# Reading a Ferredoxin Binder, One Mutation at a Time

Target, ferredoxin (possibly one domain of it): MADLSLKWKQNMHGKMFVDQSCIACDACVLAAPDNFKMDEDEGHAFVSKQPASAEEEAACKEAMDGCPVEAIGDFGEQEEA

Starting antibody Fv, heavy chain (HC) and light chain (LC), each numbered sequentially: VH: QVQLQQSGPGLVKPSGTLSLTCAVSGAGSLINVYDSWVRQSPGRGLEWIGGIPLFGNPEYSPSLKSRVTMSVDQPKNQFSLHLTSVTAADTAVYYCARWDRGTEYWGQGTLVTVSS VL: DIQLTQSPSSLSVSVGDRVTITCRASQANVIMMAWYQQKPGKAPKLLLYAVSKLQSGVPSRFSGSGSGTDFTLTISSLQPEDFATYYCQHWYREKFFGGGTKVEIK

The predicted pose of the binder on its target:
């Protein structure tokens, strides 16, 4: 499960986020290219756009479910514990 | 240049523990790498044993999960494999690998034979 | 568990041939596929990851494609150094390999 306290600062504010466990495998960019981008210099993905349609919501869920290291969460607006 | 050097015994008795270590040299600052172990039985294909990200929990092949443990020694830039209760079916060449941002580095391979 | 079925299990081909190897996933939720080349006595070598991204130093004659359950590795014009065994691997939580495809000289 993704860790909200480890989310990357580059993430667009909102429910979707990438945390620091990302290994830069590009799977999320393949699944949801409108919502995730790769920062090649820092070696991780980030949320470039929060989902704005039912199609984007489904793609983001696919990206989250398919992440090989579970680095993507959908609770980015929750209060940190 | 990044190099992975494997070490550990090549002969293990049945019911014993297979233990291998992979030492990584030539790497710069650690970014979130993914370290894994893969094996190949004689005349067979590749079998993923497990992997461990720098942040997060290890993941193991379901068929081996009850017998396998992986660990990381960050200060030494090493990661290790332990497989308990071995049988002849565990005889294989064992490889370590490190994924680092689009590049995957492999160890030289270690033949481990399980025999009396 | 997501199983991978590679086909064919072996090919007899000539230098210059176009080679296509397929990998079928048992479930449609595989979005990350990698391809490896292995020569006898050597560690596997990553060719492609993320379905179609070439690893640095891999010749452009290698390409990958696919989605859902069906994935392909293509060698556009086989070279003498390309005779090897090829494996697909998915990168879900488990990272299972396909059974391999041996590419041999005809």
């Amino acid at each position: 499960m993704a860790d909200l306290s480890l989310k990357w600062k580059q993430n667009m504010h909102g429910k979707m986020f990438v945390d620091q466990s990302c290994i830069a495998c590009d799977a999320c960019v393949l699944a949801a290219p409108d919502n995730f981008k790769m920062d090649e210099d820092e070696g991780h993905a980030f949320v470039s756009k929060q989902p704005a349609s039912a199609e984007e919501e489904a793609a983001c869920k696919e990206a989250m479910d398919g992440c090989p290291v579970e680095a993507i969460g959908d609770f980015g607006e929750q209060e940190e514990a | 240049q990044v190099q992975l050097q494997q070490s550990g015994p090549g002969l293990v008795k049945p019911s014993g523990t297979l233990s291998l270590t992979c030492a990584v040299s030539g790497a710069g600052s650690l970014i979130n790498v993914y370290d894994s172990w893969v094996r190949q039985s004689p005349g067979r294909g590749l079998e993923w044993i497990g992997g461990i990200p720098l942040f997060g929990n290890p993941e193991y092949s379901p068929s081996l999960k009850s017998r396998v443990t992986m660990s990381v020694d960050q200060p030494k830039n090493q990661f290790s494999l332990h497989l308990t209760s071995v049988t002849a079916a565990d005889t294989a060449v064992y490889y370590c690998a490190r994924w680092d941002r689009g590049t995957e580095y492999w160890g030289q391979g270690t033949l481990v034979t399980v025999s009396s | 568990d997501i199983q991978l079925t590679q086909s064919p299990s072996s090919l007899s081909v000539s230098v210059g041939d176009r080679v296509t190897i397929t990998c079928r996933a048992s479930q449609a939720n595989v979005i990350m596929m990698a391809w490896y080349q292995q020569k006898p006595g050597k560690a596997p070598k990553l060719l492609l990851y993320a379905v179609s991204k070439l690893q640095s130093g891999v010749p452009s004659r290698f390409s990958g494609s696919g989605s859902g359950t069906d994935f392909t590795l293509t060698i556009s014009s086989l070279q003498p150094e390309d005779f090897a065994t090829y494996y697909c691997q998915h990168w879900y939580r488990e990272k299972f390999f396909g059974g391999g495809t041996k590419v041999e000289i005809k």

The structures and binding effects described here, plausible as they may be, are all computed predictions, not measurements.

## LC Y92H

**Problem:** Tyr92 sits in the third CDR loop of the LC. What happens when this large aromatic ring is exchanged for the smaller, more polar ring of His?

**Solution:** The mutation is predicted to be neutral, so the parent sequence stays as it is. Tyr92 packs against the target's Gly66. His92 instead uses its side chain to hydrogen-bond to the backbone of the target's Asp65, while nearby LC Ile31 loses its own packing on Gly66. A polar contact gained and some packing lost may roughly cancel.

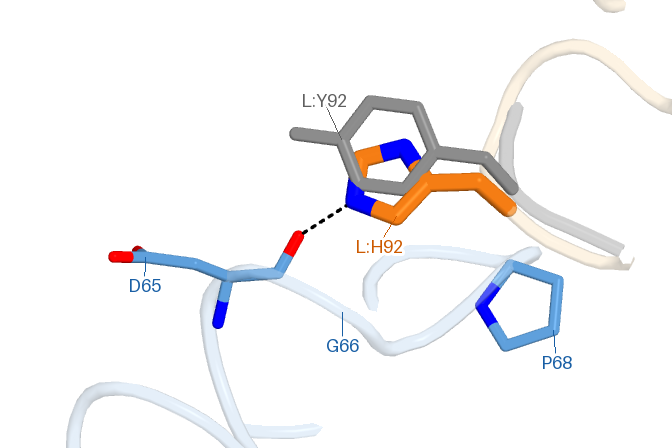
Close-up of LC Y92H with target residues Asp65, Gly66 and Pro68; the old side chain is gray, the new one orange and the target blue. Only one of the repeated predictions is pictured each time, with dashes for its possible hydrogen bonds; the text follows the consensus of the predictions, so the two can differ.

## HC R101W with LC A50R

**Problem:** This round carries two mutations. In CDR-H3, Arg101 becomes Trp; in CDR-L2, the small Ala50 becomes Arg. Can the interface take two bulky newcomers at once?

**Solution:** The pair is predicted to destabilize the complex strongly, and the parent sequence is kept. Before the change, HC Arg101 packs on the target's Gly43, and LC Ala50 lies only loosely near Cys25, Asp26 and Leu30. Afterwards the model cannot place the binder with confidence, so there are no new contacts to interpret. Nor can the loss be assigned to either mutation, since they arrive together.

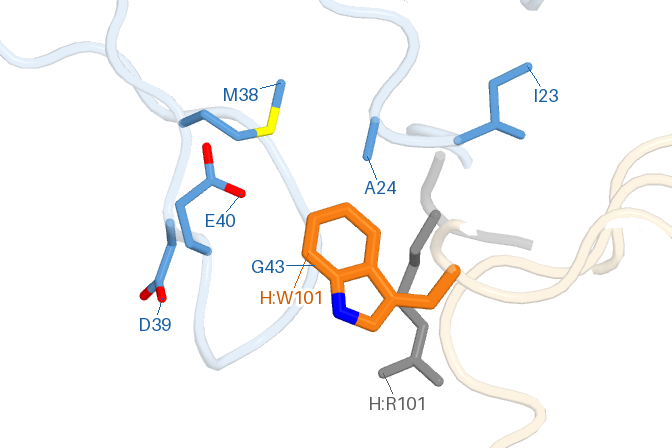
Close-up of HC R101W with target residues Ile23, Ala24, Met38, Asp39, Glu40 and Gly43.

## HC F55I

**Problem:** Phe55 lies in CDR-H2. Does this spot need an aromatic ring, or will the smaller, branched Ile serve?

**Solution:** With Ile55 the design is a better predicted binder, and it becomes the new parent sequence. The contacts look the same on paper: Phe and Ile both pack on the target's Gln20 and Ser21. The contact list therefore does not explain the gain. One inference is that a compact greasy side chain suits these two small-to-medium polar neighbors better than a broad ring.

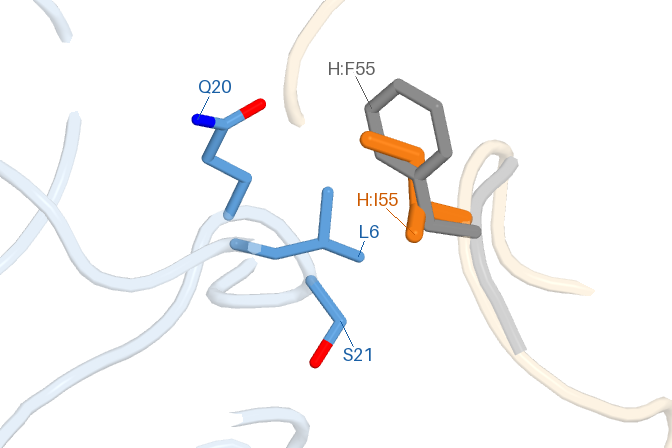
Close-up of HC F55I with target residues Leu6, Gln20 and Ser21.

## HC N32G

**Problem:** Asn32 is in CDR-H1. If its side chain is removed altogether, leaving Gly, does the complex notice?

**Solution:** Hardly: no real change in binding is predicted, and the parent sequence stands. In this parent, Asn32 makes only loose contact with the target's Gln20, Cys22 and Ile23, and Gly32 still lies near the last two. Other HC residues pick up packing, with Ile31 on Trp8, Pro53 on Val69 and Arg101 on Ala24. Little contact was there to lose, which probably explains the flat result.

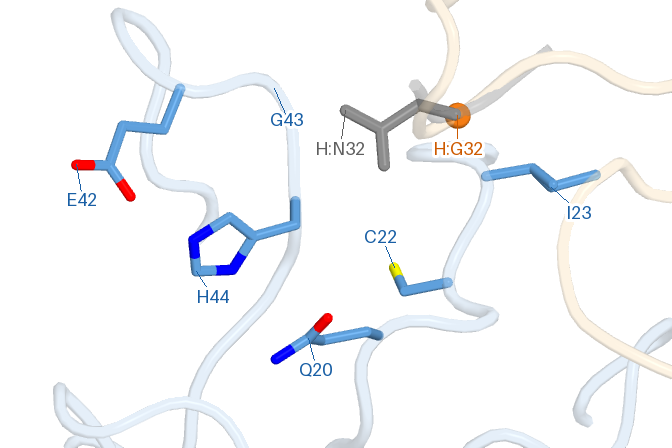
Close-up of HC N32G with target residues Gln20, Cys22, Ile23, Glu42, Gly43 and His44.

## HC I55R

**Problem:** Return to HC position 55, now Ile. Could a long, positively charged Arg reach more of the target?

**Solution:** Arg55 makes a poorer predicted binder, so Ile55 remains in the parent sequence. The new side chain still packs on the target's Gln20 and Ser21, but LC Arg93 loses its side-chain hydrogen bonds to the backbones of Asp65 and Cys67. The likely reason is that Arg brings a charge to a place where neither contacted residue carries an opposite one.

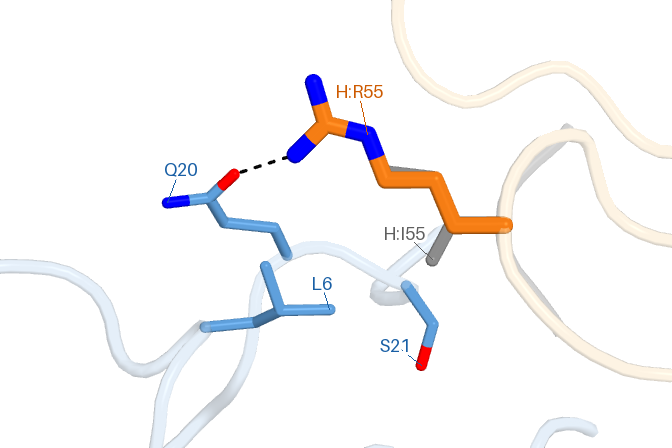
Close-up of HC I55R with target residues Leu6, Gln20 and Ser21.

## LC M32R

**Problem:** Met32, in CDR-L1, is flexible and nonpolar. What if it becomes Arg?

**Solution:** This mutation is predicted to destabilize the complex, and the parent sequence is unchanged. Met32 makes only slight contact with the target's Cys25 and Ala27. Arg32 looks busier: it packs on Trp8 and Gln20 and hydrogen-bonds to the backbones of Cys22 and Gly43. Yet the binder now sits differently on the target, so these contacts belong to another arrangement. Putting a charge beside nonpolar neighbors may be what disfavors the original one.

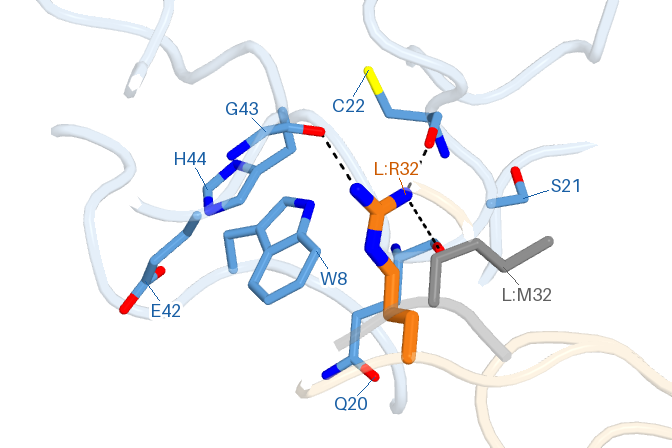
Close-up of LC M32R, with the old binder laid onto the new pose and target residues Trp8, Gln20, Ser21, Cys22, Glu42, Gly43 and His44.

## HC Y34V with LC A50K

**Problem:** Two mutations again. Tyr34 in CDR-H1 shrinks to Val, and Ala50 in CDR-L2 grows into Lys. Position 50 lies near the target's acidic Asp26, so might a positive charge help there?

**Solution:** The double mutant is a far poorer predicted binder, and the parent sequence holds. HC Tyr34 had packed on the target's Ile23 and Val69, while LC Ala50 was only loosely in touch with Cys25, Asp26 and Leu30. No trustworthy placement emerges for the mutant. Losing the Tyr ring and adding a long charged chain are both plausible culprits, and this round cannot separate them.

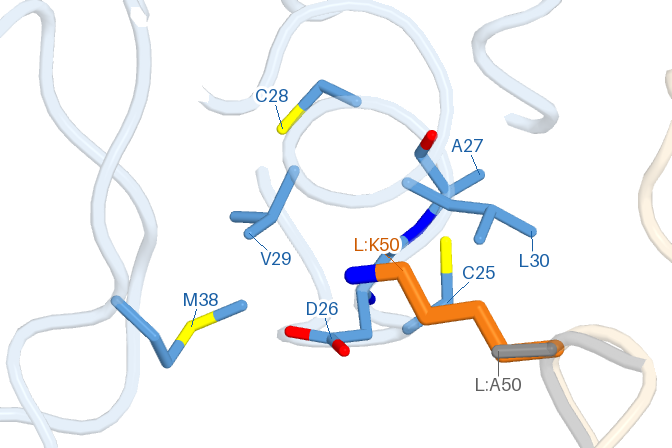
Close-up of LC A50K, laid onto the earlier design's pose, with target residues Cys25, Asp26, Ala27, Cys28, Val29, Leu30 and Met38.

## HC N32F with LC I31W

**Problem:** Here both chains gain an aromatic residue in their first CDR: HC Asn32 becomes Phe and LC Ile31 becomes Trp. Is more surface always better?

**Solution:** Not in this case. Together the mutations are predicted to weaken binding, and neither enters the parent sequence. HC Phe32 finds packing on the target's Trp8. LC Ile31 touches Ala27, Leu30, Ala31, Glu62 and Gly66, whereas Trp31 keeps only the first three. LC Trp91 also loses its packing on Cys25. Trp may simply be too large for the site Ile fills, though the share owed to each mutation is unknown.

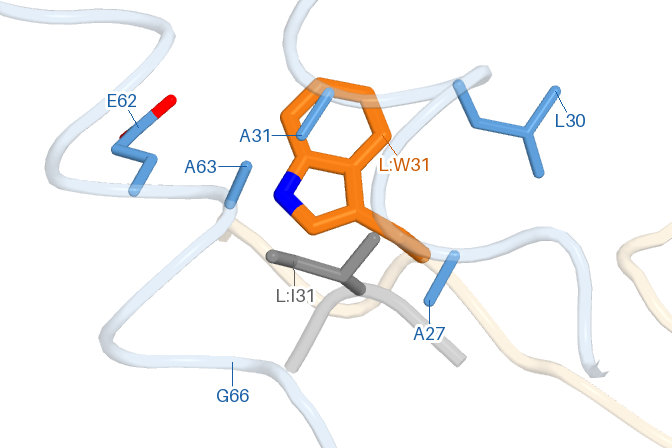
Close-up of LC I31W with target residues Ala27, Leu30, Ala31, Glu62, Ala63 and Gly66.

## HC E59Y

**Problem:** Glu59, in CDR-H2, is negatively charged and has no steady contact with the target. What might a Tyr do instead?

**Solution:** Y59 is predicted to stabilize the complex, and it joins the parent sequence. Tyr59 packs on the target's Val69, and its side chain hydrogen-bonds to that residue's backbone and to Glu70. LC Met32 also gains packing on Ala27. Tyr can offer both a ring and a polar group, and it removes a negative charge from the neighborhood of an acidic residue, which plausibly accounts for the gain.

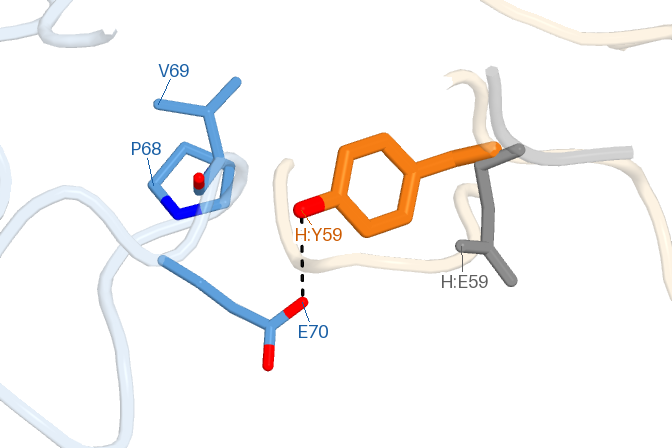
Close-up of HC E59Y with target residues Pro68, Val69 and Glu70.

## HC I31V

**Problem:** Ile31 in CDR-H1 loses a single carbon on becoming Val. Is so small a trim felt?

**Solution:** Binding is predicted to stay about the same, and the parent sequence keeps Ile31. Ile packs on the target's Gly43, while Val merely grazes Glu42. Both side chains are nonpolar and similar in size, so a near-tie is unsurprising. The packing on Gly43 seems to carry little weight by itself.

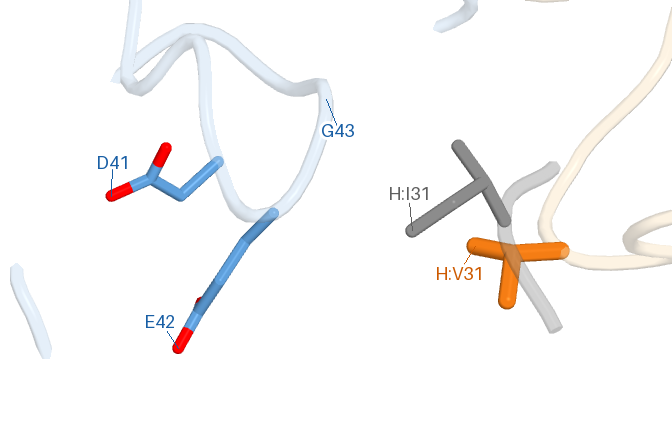
Close-up of HC I31V with target residues Asp41, Glu42 and Gly43.

## HC N32G, on the Tyr59 parent

**Problem:** The same mutation returns, but the setting differs. Asn32 now hydrogen-bonds through its side chain to the backbones of the target's Gln20 and Ser21, and packs on Ser21. Does removing it matter this time?

**Solution:** Again the prediction shows no clear difference, and the parent sequence retains Asn32. Gly32 has no side chain to make those hydrogen bonds and only brushes Cys22 and Ile23. Meanwhile HC Ile31 gains packing on Trp8, and HC Tyr59 on Glu70. These gains may offset the loss.

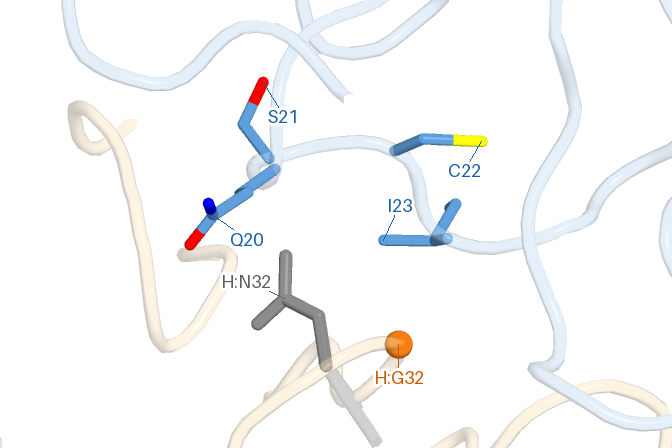
Close-up of HC N32G with target residues Gln20, Ser21, Cys22 and Ile23.

## HC P53L with LC Y92N

**Problem:** Two mutations: in CDR-H2, rigid Pro53 becomes Leu, and in CDR-L3, Tyr92 becomes Asn. What does the pair do?

**Solution:** The pair yields a better predicted binder, and both mutations pass into the parent sequence. HC Pro53 only skims the target's Ile23 and Val69, while Leu53 packs properly on Val69. At LC position 92, Tyr and Asn make the same contacts: a side-chain hydrogen bond to the backbone of Asp65, and packing on Gly66. LC Lys53 gains packing on Asp26, while HC Tyr34 and LC Met32 give up packing on Val69 and Ala27. Leu's nonpolar contact is a natural candidate for the gain, but the two mutations were never tested apart.

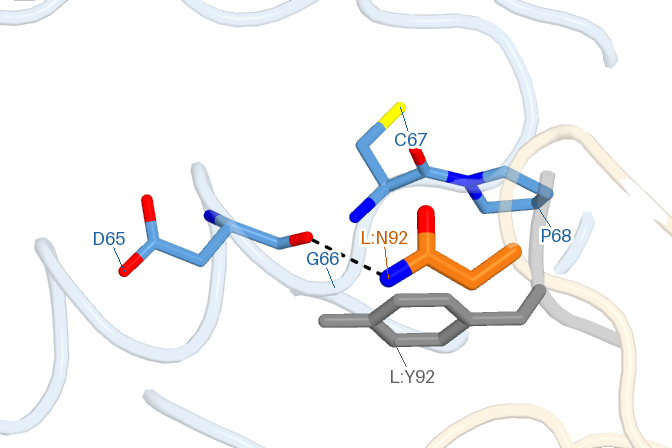
Close-up of LC Y92N with target residues Asp65, Gly66, Cys67 and Pro68.

## LC V30I with LC W91F

**Problem:** Val30 in CDR-L1 grows slightly to Ile, and Trp91 in CDR-L3 is cut down to Phe. Can a smaller aromatic stand in for Trp?

**Solution:** The double mutant is predicted to bind less well, so the parent sequence is retained. Position 30 has no steady target contact before or after. Trp91 packs on the target's Ile23 and Pro68, and Phe91 keeps only Pro68. On the HC, Tyr34 gains packing on Val69, but Ile31 loses Gly43 and Asn32 loses its hydrogen bond to the backbone of Ser21. Suspicion falls on position 91, but this round alone cannot settle it.

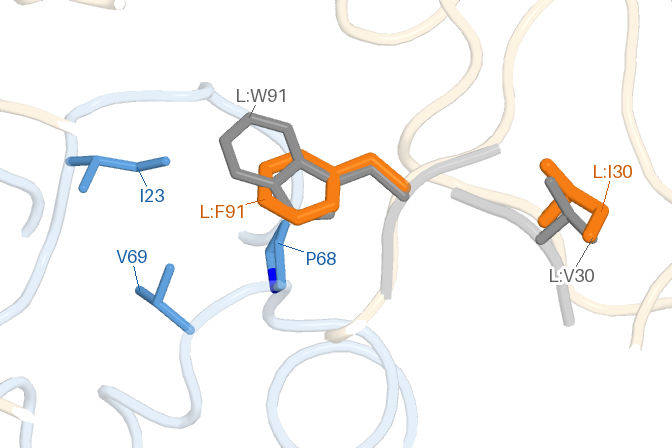
Close-up of LC W91F and LC V30I with target residues Ile23, Pro68 and Val69.

## LC W91F

**Problem:** Now position 91 changes alone. Does Trp to Phe still matter without V30I?

**Solution:** It does: W91F by itself is predicted to destabilize the complex, and Trp91 stays in the parent sequence. Phe91 here packs on both Ile23 and Pro68, as Trp does, but the HC again loses the Ile31 packing and the Asn32 hydrogen bond, along with Ile55's packing on Ser21. Phe's smaller ring system probably supports the surrounding interface less well.

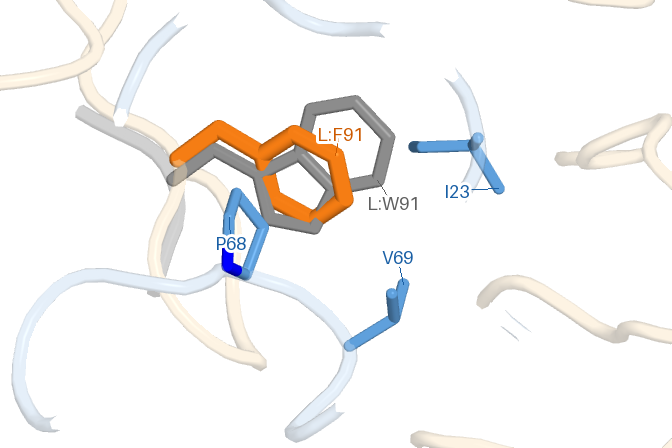
Close-up of LC W91F with target residues Ile23, Pro68 and Val69.

## HC Y59E

**Problem:** Tyr59 reverts to Glu, the residue the starting design had. How much does the present parent sequence depend on that Tyr?

**Solution:** A great deal, it seems: the reversal is predicted to destabilize the complex severely, and Tyr59 stays. The packing on Val69 and Glu70 and both hydrogen bonds disappear, leaving Glu59 close to the target's Glu70. Two like charges near each other should repel. HC Tyr34 and LC Trp91 gain some packing, on Val69 and Cys25, but evidently not enough to compensate.

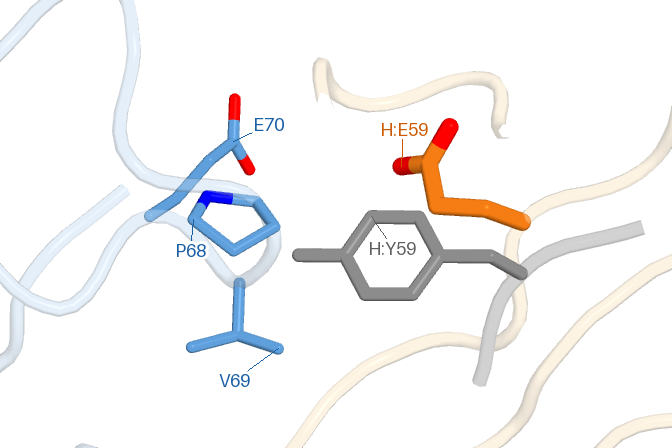
Close-up of HC Y59E with target residues Pro68, Val69 and Glu70.

## The best design

The best predicted binder is the parent sequence as it now stands, with HC P53L, F55I and E59Y and LC Y92N. It is predicted to bind far better than the starting design.

Final design, HC and LC: VH: QVQLQQSGPGLVKPSGTLSLTCAVSGAGSLINVYDSWVRQSPGRGLEWIGGILLIGNPYYSPSLKSRVTMSVDQPKNQFSLHLTSVTAADTAVYYCARWDRGTEYWGQGTLVTVSS VL: DIQLTQSPSSLSVSVGDRVTITCRASQANVIMMAWYQQKPGKAPKLLLYAVSKLQSGVPSRFSGSGSGTDFTLTISSLQPEDFATYYCQHWNREKFFGGGTKVEIK

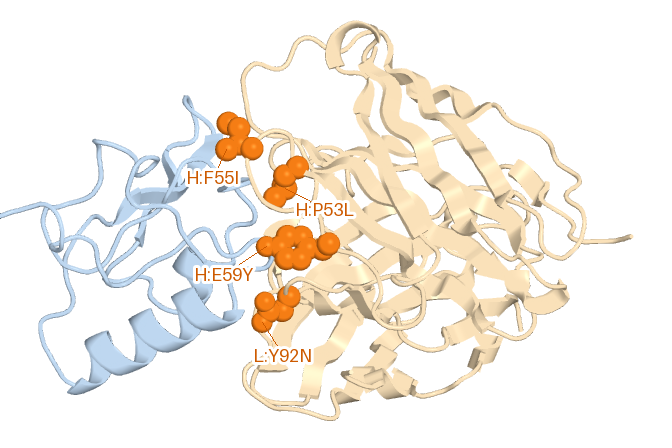
The whole final complex, with the target pale blue, the binder pale orange and the side chains that differ from the start shown as orange spheres.

## What this ferredoxin wants from a binder

The predictions favor a largely nonpolar interface with a few well-placed polar and charged groups. HC position 59 teaches most clearly: it wants Tyr, which can pack on Val69 and hydrogen-bond near Glu70, and it should not carry a negative charge. HC position 55 favors compact, nonpolar Ile over Phe, and over charged Arg. LC position 91 wants the full size of Trp, since Phe falls short.

Other lessons are softer. Leu at HC position 53 seems to suit Val69, but it arrived together with LC Asn92. LC position 92 tolerates Tyr and His about equally. LC position 32 prefers Met to Arg. At HC positions 31 and 32, small changes cost little, while Phe at 32 was tried only alongside Trp at LC position 31, so the blame there is shared. Arg and Lys at LC position 50 both came with large predicted losses, each time with a second mutation, so caution is wiser than certainty.

Some contacts in the final model were never challenged: HC Trp99 on Ile23 and Cys25, and the salt bridges from LC Lys53 to Asp26 and from LC Arg93 to Glu70. They fit the target's chemistry, with an aromatic against nonpolar surface and positive charges facing acidic residues, and are sensible to keep. What the predictions warn against is negative charge near Glu70, and positive charge placed where nothing on the target answers it.